Q: The target is a STAS domain-containing protein from Streptomyces: MSEDPEVLTTVTGEVRVVRVAGEFDFDTAERLVRAFDPREGGGATATVLDLSQVRFADSAFLHALLQARARHLEAGVPLVLAQPAACVVRLLEVTGTTGSFTLAGTVTAAVSAARGVSSDGPTEG

The starting nanobody is: QLQLVESGGGLVQAGGSMRLSCAASRNIRSLLLGWHRQAPGKQRELVAKIGNRSPYYADSVKGRFTISRDNTKNTVYLQMNSLKVEDTAVYYCAAWYMGPNGWYWGQGTQVTVSS

Modelled complex:
Amino acid sequence: MSEDPEVLTTVTGEVRVVRVAGEFDFDTAERLVRAFDPREGGGATATVLDLSQVRFADSAFLHALLQARARHLEAGVPLVLAQPAACVVRLLEVTGTTGSFTLAGTVTAAVSAARGVSSDGPTEG
Amino acid sequence: QLQLVESGGGLVQAGGSMRLSCAASRNIRSLLLGWHRQAPGKQRELVAKIGNRSPYYADSVKGRFTISRDNTKNTVYLQMNSLKVEDTAVYYCAAWYMGPNGWYWGQGTQVTVSS
Repeated sequence: MSEDPEVLTTVTGEVRVVRVAGEFDFDTAERLVRAFDPREGGGATATVLDLSQVRFADSAFLHALLQARARHLEAGVPLVLAQPAACVVRLLEVTGTTGSFTLAGTVTAAVSAARGVSSDGPTEG
Repeated sequence: QLQLVESGGGLVQAGGSMRLSCAASRNIRSLLLGWHRQAPGKQRELVAKIGNRSPYYADSVKGRFTISRDNTKNTVYLQMNSLKVEDTAVYYCAAWYMGPNGWYWGQGTQVTVSS
């Protein structure tokens, strides 16, 4: 029944994590463009988009991602896509845009990548 | 491929000043540029970054360090004043370019602050 996308934004350790869930089509794309805008991050130094709960994504969703990419580049804010759902992965592959983004397999990995933090600790002896 | 080359590091007494430079191999106007550092036994941490907005500084360096850029020379700078022993680290120039690799890193320059 719920056709409306759900957007949840949290800020942890100077990284804005935007989780989107549901089905996204032409009618809902502007809400994503606004939600993804780096200006919505306050003092955050990087953005992670958690795309694990996207159930449907079409060319309007891709447009929102590409707009987010362009605006983050202009604003100087790293952008990482975390745990993209299969429909998002397929969308990026069929459109040839996978290489335009930084992808991570989990939100935790995406946050580390966006911050540029080395996690190479001492090896166990 | 974007290449970043740091210079200006070395040994300095506590309370002193030092300026780091980073030359980029191509146009930097559209890049997020920054300085990160890694002290022995610690994770690499963001020190400062500059894009099209006001610069960002880590709390530990705010008021003491200044990041700037010269787009005509494809160079970013880090002016470090009132240096403390805890500022001792390898300093890396960094750039974020949207794509699969995320951050691009320089080779690093050592800054050693002696008491």

A: All structures and effects on binding here are computed predictions, not measurements.

Q: Does the binder replacement G102R improve affinity?

A: No, predicted affinity drops sharply. This CDR3 glycine only grazes target T102, and with arginine the binder has no reliable placement. There may be too little room for a long, charged side chain. The starting design remains the template, the best design so far, on which each round builds.

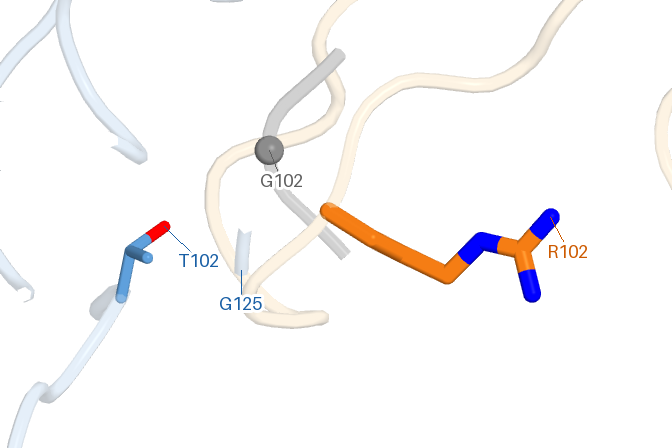
G102R near target T102 and G125, with the old residue gray, the new one orange and the target's residues blue. Dashes in these pictures mark polar contacts in a single prediction; only those that persist from model to model count as bonds in the text.

Q: With Y56R and W96L together, is binding stronger or weaker?

A: Much weaker, as modelled. In the template, Y56 in CDR2 rests on target T45, while W96 in CDR3 covers target P78, L79, V80 and T102. The variant has no dependable pose. Losing aromatic packing is a plausible cause, but the two effects cannot be separated.

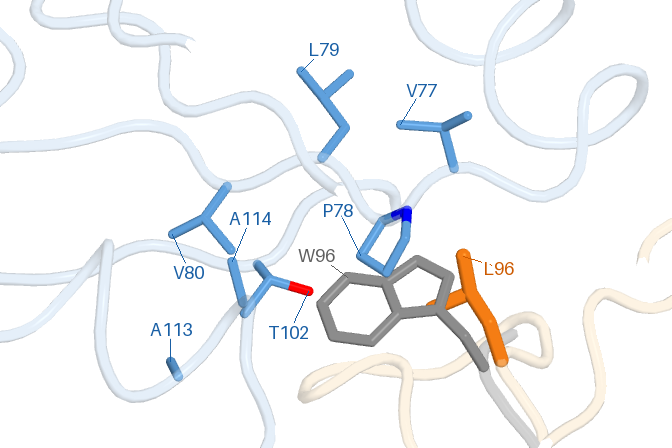
W96L laid onto the template's pose, near target P78, L79, V80 and T102.

Q: Is W103A likely to strengthen binding?

A: No, it probably weakens it greatly. This CDR3 tryptophan lies against target P78 and G116 and hydrogen-bonds to the backbone of target A113 and A114. Alanine has neither the broad ring nor its NH donor, which may be why no convincing complex emerges.

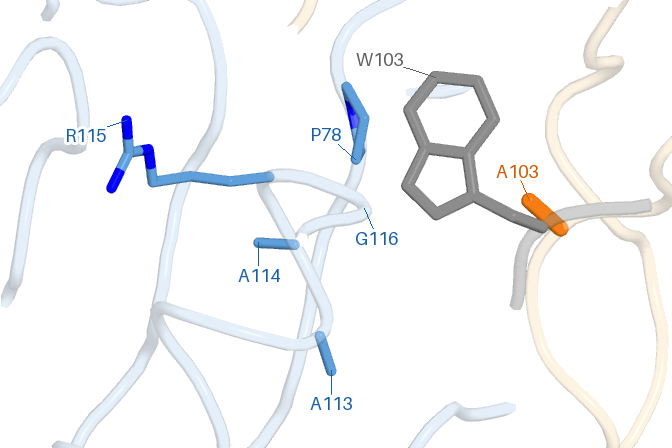
W103A laid onto the template's pose, near target P78, A113, A114 and G116.

Q: Does G99T make a better or a worse binder?

A: A worse one, by prediction. Binder G99 in CDR3 hydrogen-bonds through its backbone to target T102, and threonine leaves the pose uncertain. The loop may need glycine's small size or flexibility here.

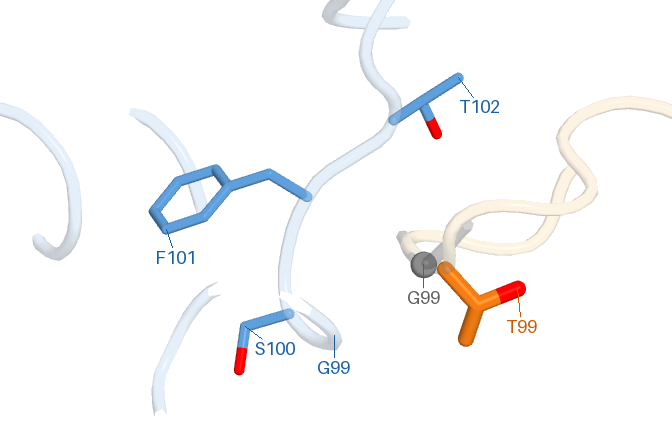
Binder G99T beside target G99, S100, F101 and T102.

Q: Which way do S30D and N52L together shift affinity?

A: Neither way; it is likely about unchanged, so the template stays. In CDR1, binder residue 30 skims target L73 before and after. In CDR2, N52 only brushes target E74, whereas L52 packs against target L73 and E74 and forms backbone hydrogen bonds with both. Binder L32 also reaches L73, yet these added contacts bring no net gain.

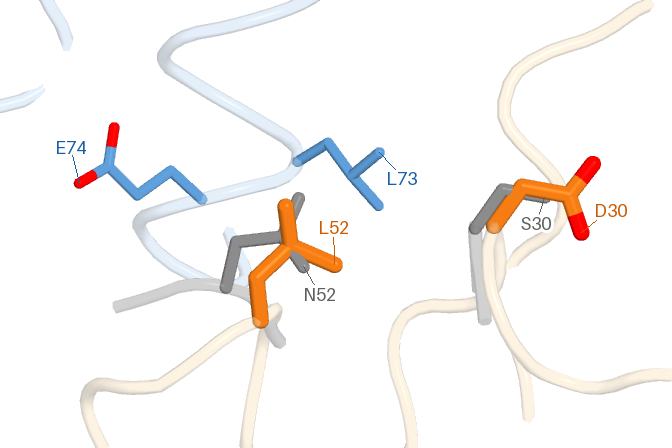
N52L and S30D near target L73 and E74, with the old binder laid onto the new pose.

Q: Is the Y56F variant predicted to be the better binder?

A: No, it is predicted comparable and is not kept. Either ring sits against target T45, suggesting that the hydroxyl is dispensable. A new hydrogen bond from binder R44 to the backbone of target G116 makes no evident difference.

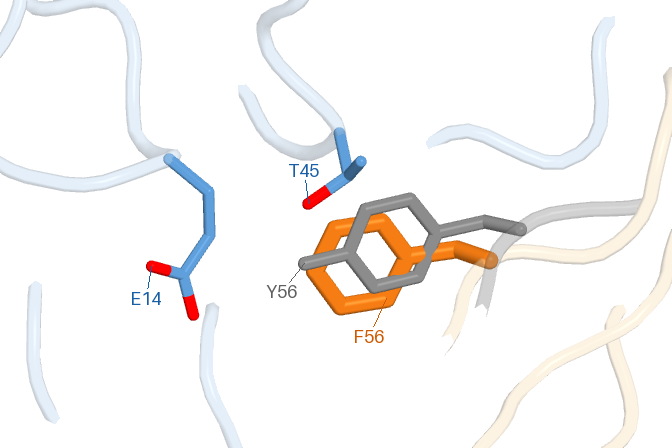
Y56F with target E14 and T45.

Q: Do L32I and M98F improve affinity?

A: Yes, predicted affinity improves greatly, and this becomes the template. In CDR1, I32 keeps leucine's contacts with target G76 and P78 and adds L73 and V77. In CDR3, F98, like methionine, meets target R69, H72, L73 and L79 and bonds through its backbone to R69. Binder N52 and R53 gain backbone hydrogen bonds to target L73 and E74, respectively. The new shapes may fit this helix end more snugly, though neither replacement is tested alone.

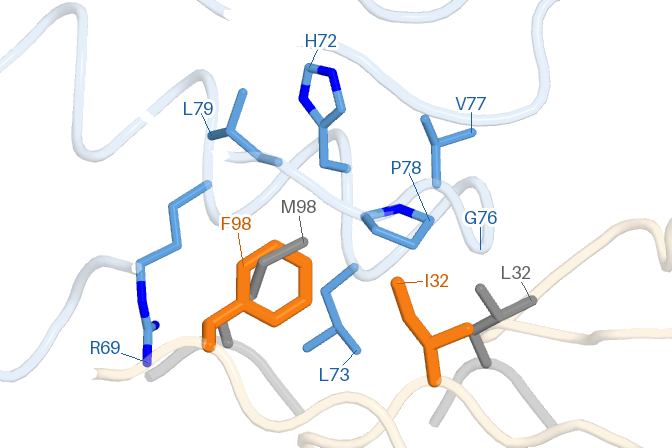
M98F and L32I among target R69, H72, L73 and G76 to L79.

Q: Stronger or weaker with I32R and W103L?

A: Far weaker in the prediction, with no trustworthy pose. Arginine brings charge to where I32 meets an uncharged target patch, and leucine cannot supply W103's side-chain hydrogen bonds to target A113 and A114. Either could be responsible.

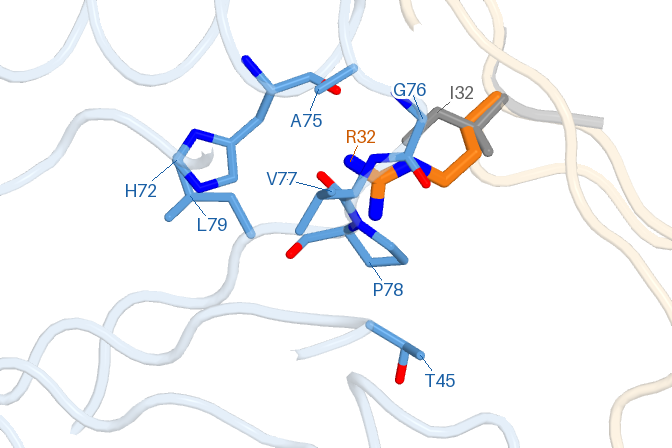
I32R laid onto the template's pose, near target T45, H72 and A75 to L79.

Q: Is N52L alone likely to strengthen binding?

A: Yes, likely, and it joins the template. Both residues form backbone hydrogen bonds with target L73 and E74 and touch E74, but leucine also packs against L73. That nonpolar contact may outweigh the loss of binder R53's backbone bond to E74. The earlier neutral round included S30D and lacked I32 and F98, so context seems to matter.

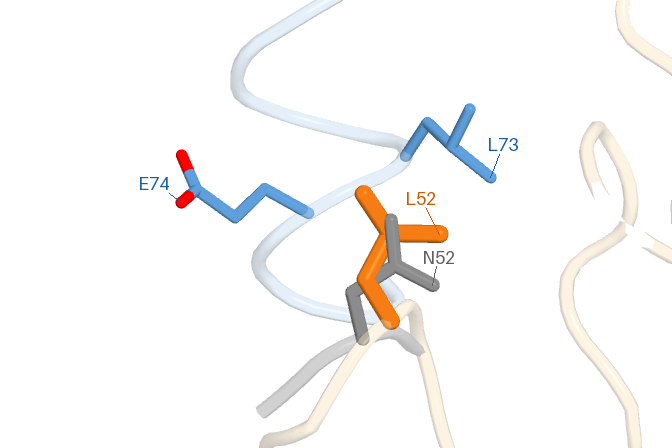
N52L beside target L73 and E74.

Q: Do I50T and L52N make a better or a worse binder?

A: A worse one, as computed. In CDR2, binder residue 50 loses its faint contact with target G76. N52 still touches target E74 but lacks leucine's backbone bonds and its packing against target L73, which binder I32 also loses. Binder G99 gains a bond to the backbone of target T102, apparently too little to compensate. This fits a preference for L52, although I50T may contribute.

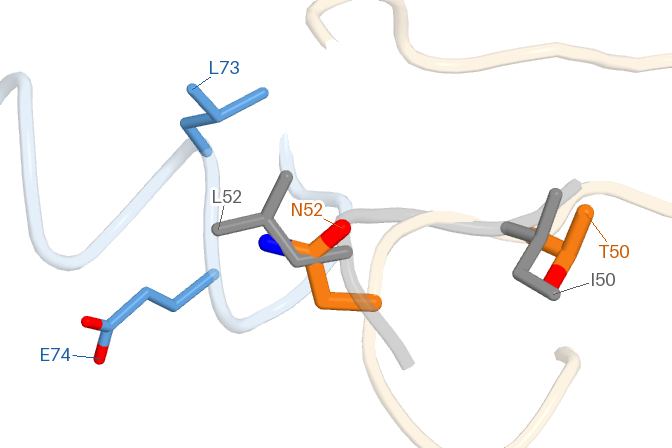
L52N and I50T with target L73 and E74.

Q: In which direction do L31N and G99S move affinity?

A: Downward; it likely drops. Binder residue 31 in CDR1 hardly meets target L73 in either form. S99 loses glycine's backbone bond to target T102 and only skims target G99, S100 and F101, while binder F98 loses its bond to target R69. This echoes G99T, though L31N may share the blame.

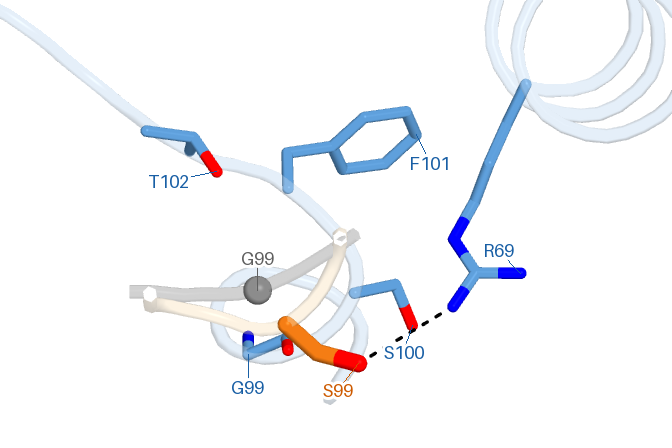
Binder G99S near target R69 and G99 to T102.

Q: Is S54D predicted to bind better?

A: No, it is predicted comparable, and the template keeps serine. This CDR2 position goes from grazing target E74 and A75 to packing against A75, and binder R53 gains a salt bridge to E74. The cost of drawing charges out of water may offset these gains.

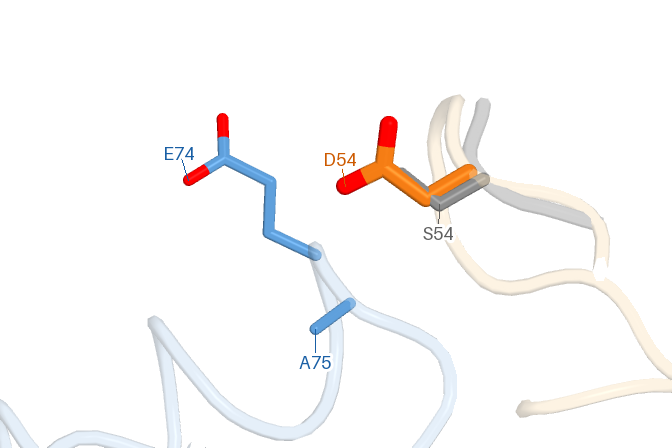
S54D beside target E74 and A75.

Q: Does affinity improve with G51Y and W103S?

A: No, modelled affinity falls steeply, and the binder's placement becomes uncertain. G51 in CDR2 lightly touches target L73 to G76, where tyrosine may not fit. Serine removes the W103 ring, whose loss was already very costly in W103A, so the effect of G51Y itself is unknown.

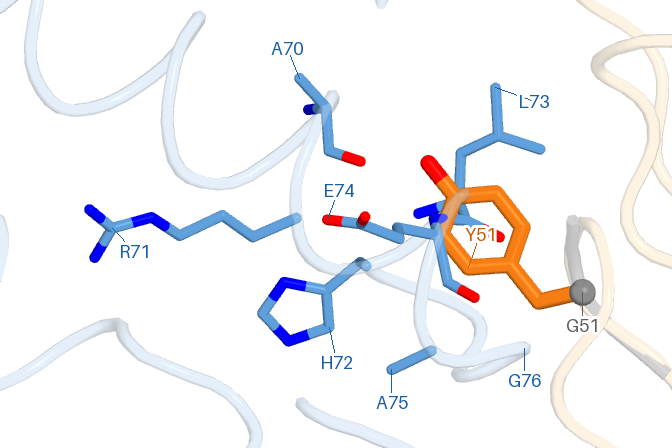
G51Y laid onto the template's pose, along target A70 to G76.

Q: Is binding stronger or weaker with K49T and L52Y?

A: Much weaker, by prediction. K49 in CDR2 packs against target T45 and G76 and hydrogen-bonds to both backbones; the shorter threonine keeps only the bond to G76. Y52 holds on to target E74 but loses leucine's packing and backbone bond with target L73. Both losses plausibly matter.

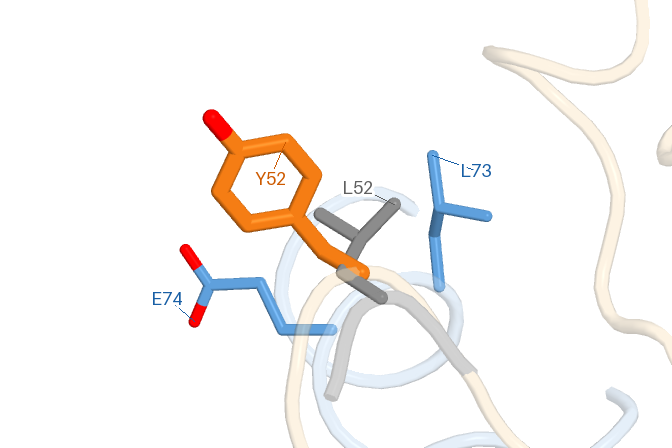
L52Y beside target L73 and E74.

Q: Are I32F and G99R likely to strengthen binding?

A: No, they probably weaken it severely, and no reliable pose remains. Phenylalanine may be too bulky where I32 nestles against target L73 and G76 to P78. Arginine may disturb the glycine's backbone bond to target T102, in keeping with the other replacements at binder position 99.

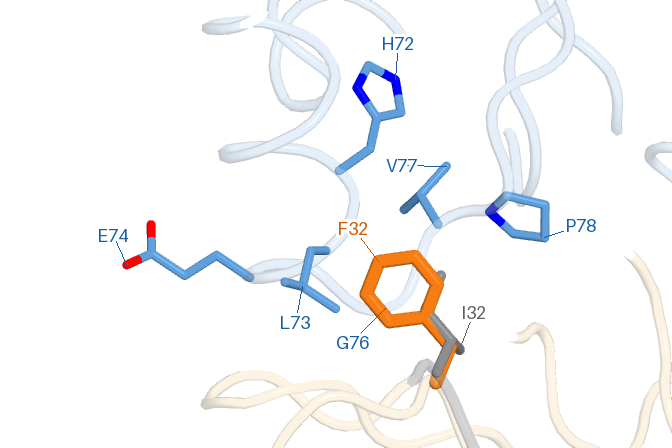
I32F among target H72, L73, E74, G76, V77 and P78.

Q: Do S30D and Y97D make a better or a worse binder?

A: A better one, as predicted, and both enter the template. Binder residue 30 still only grazes target L73, and residue 97 in CDR3 trades slight contact with target G99 and T102 for slight contact with R69. Binder F98 changes more: its backbone gives up target R69 and bonds to target F101 and T102. CDR3 may be settling against the target's strand, but neither replacement can be credited alone.

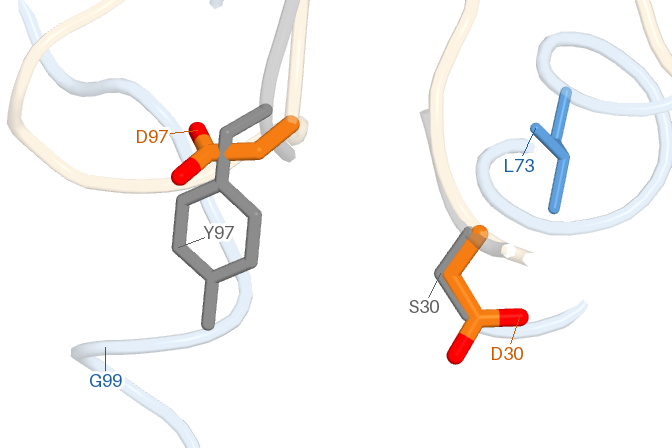
Y97D and S30D with target L73 and G99.

Q: Which way do I32V and R53F shift affinity?

A: Neither way; it is likely about the same, so the template stands. V32 keeps target L73 and G76 but loses V77 and P78, while binder F98 picks up P78, perhaps compensating. Binder residue 53 only brushes target E74 in either form, and binder S54 loses its packing against target A75.

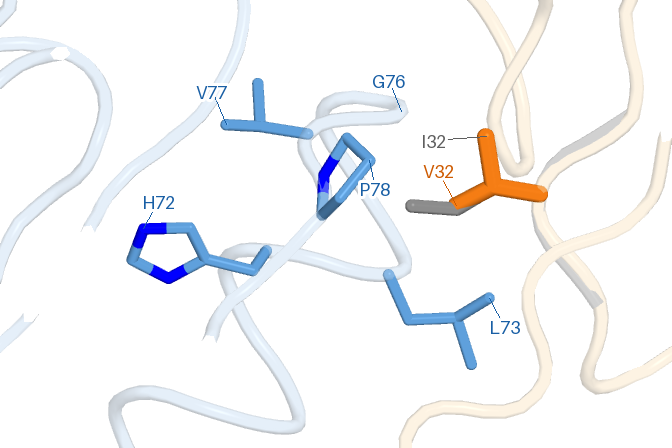
I32V among target H72, L73, G76, V77 and P78.

Q: Which design ranks best overall?

A: The one carrying S30D, L32I, N52L, Y97D and M98F, predicted to bind far better than the start: QLQLVESGGGLVQAGGSMRLSCAASRNIRDLILGWHRQAPGKQRELVAKIGLRSPYYADSVKGRFTISRDNTKNTVYLQMNSLKVEDTAVYYCAAWDFGPNGWYWGQGTQVTVSS

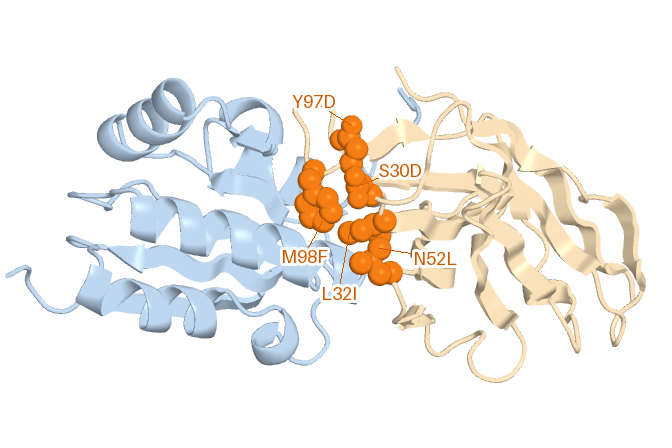
The whole final complex, with the target pale blue, the binder pale orange and side chains that differ from the start as orange spheres.

Q: What does this target want from a binder?

A: The predictions favor nonpolar packing combined with hydrogen bonds to the target's backbone. In CDR3, that means large aromatics: W96 over target P78, V80 and T102, F98 against target R69, H72, L73 and L79, and W103 on target P78 and G116, bonding to A114. Around target L73 to P78, they favor medium aliphatic side chains, namely isoleucine or possibly valine at binder position 32 and leucine at 52. Binder K49 reaches target T45 and G76, and either tyrosine or phenylalanine suits binder position 56.

They also favor keeping glycine at binder positions 99 and 102, and avoiding a small side chain at 103. On the less certain evidence of paired replacements, they disfavor charge or bulk at binder position 32, tyrosine at 52, arginine at 56, and smaller residues at 49 or 96.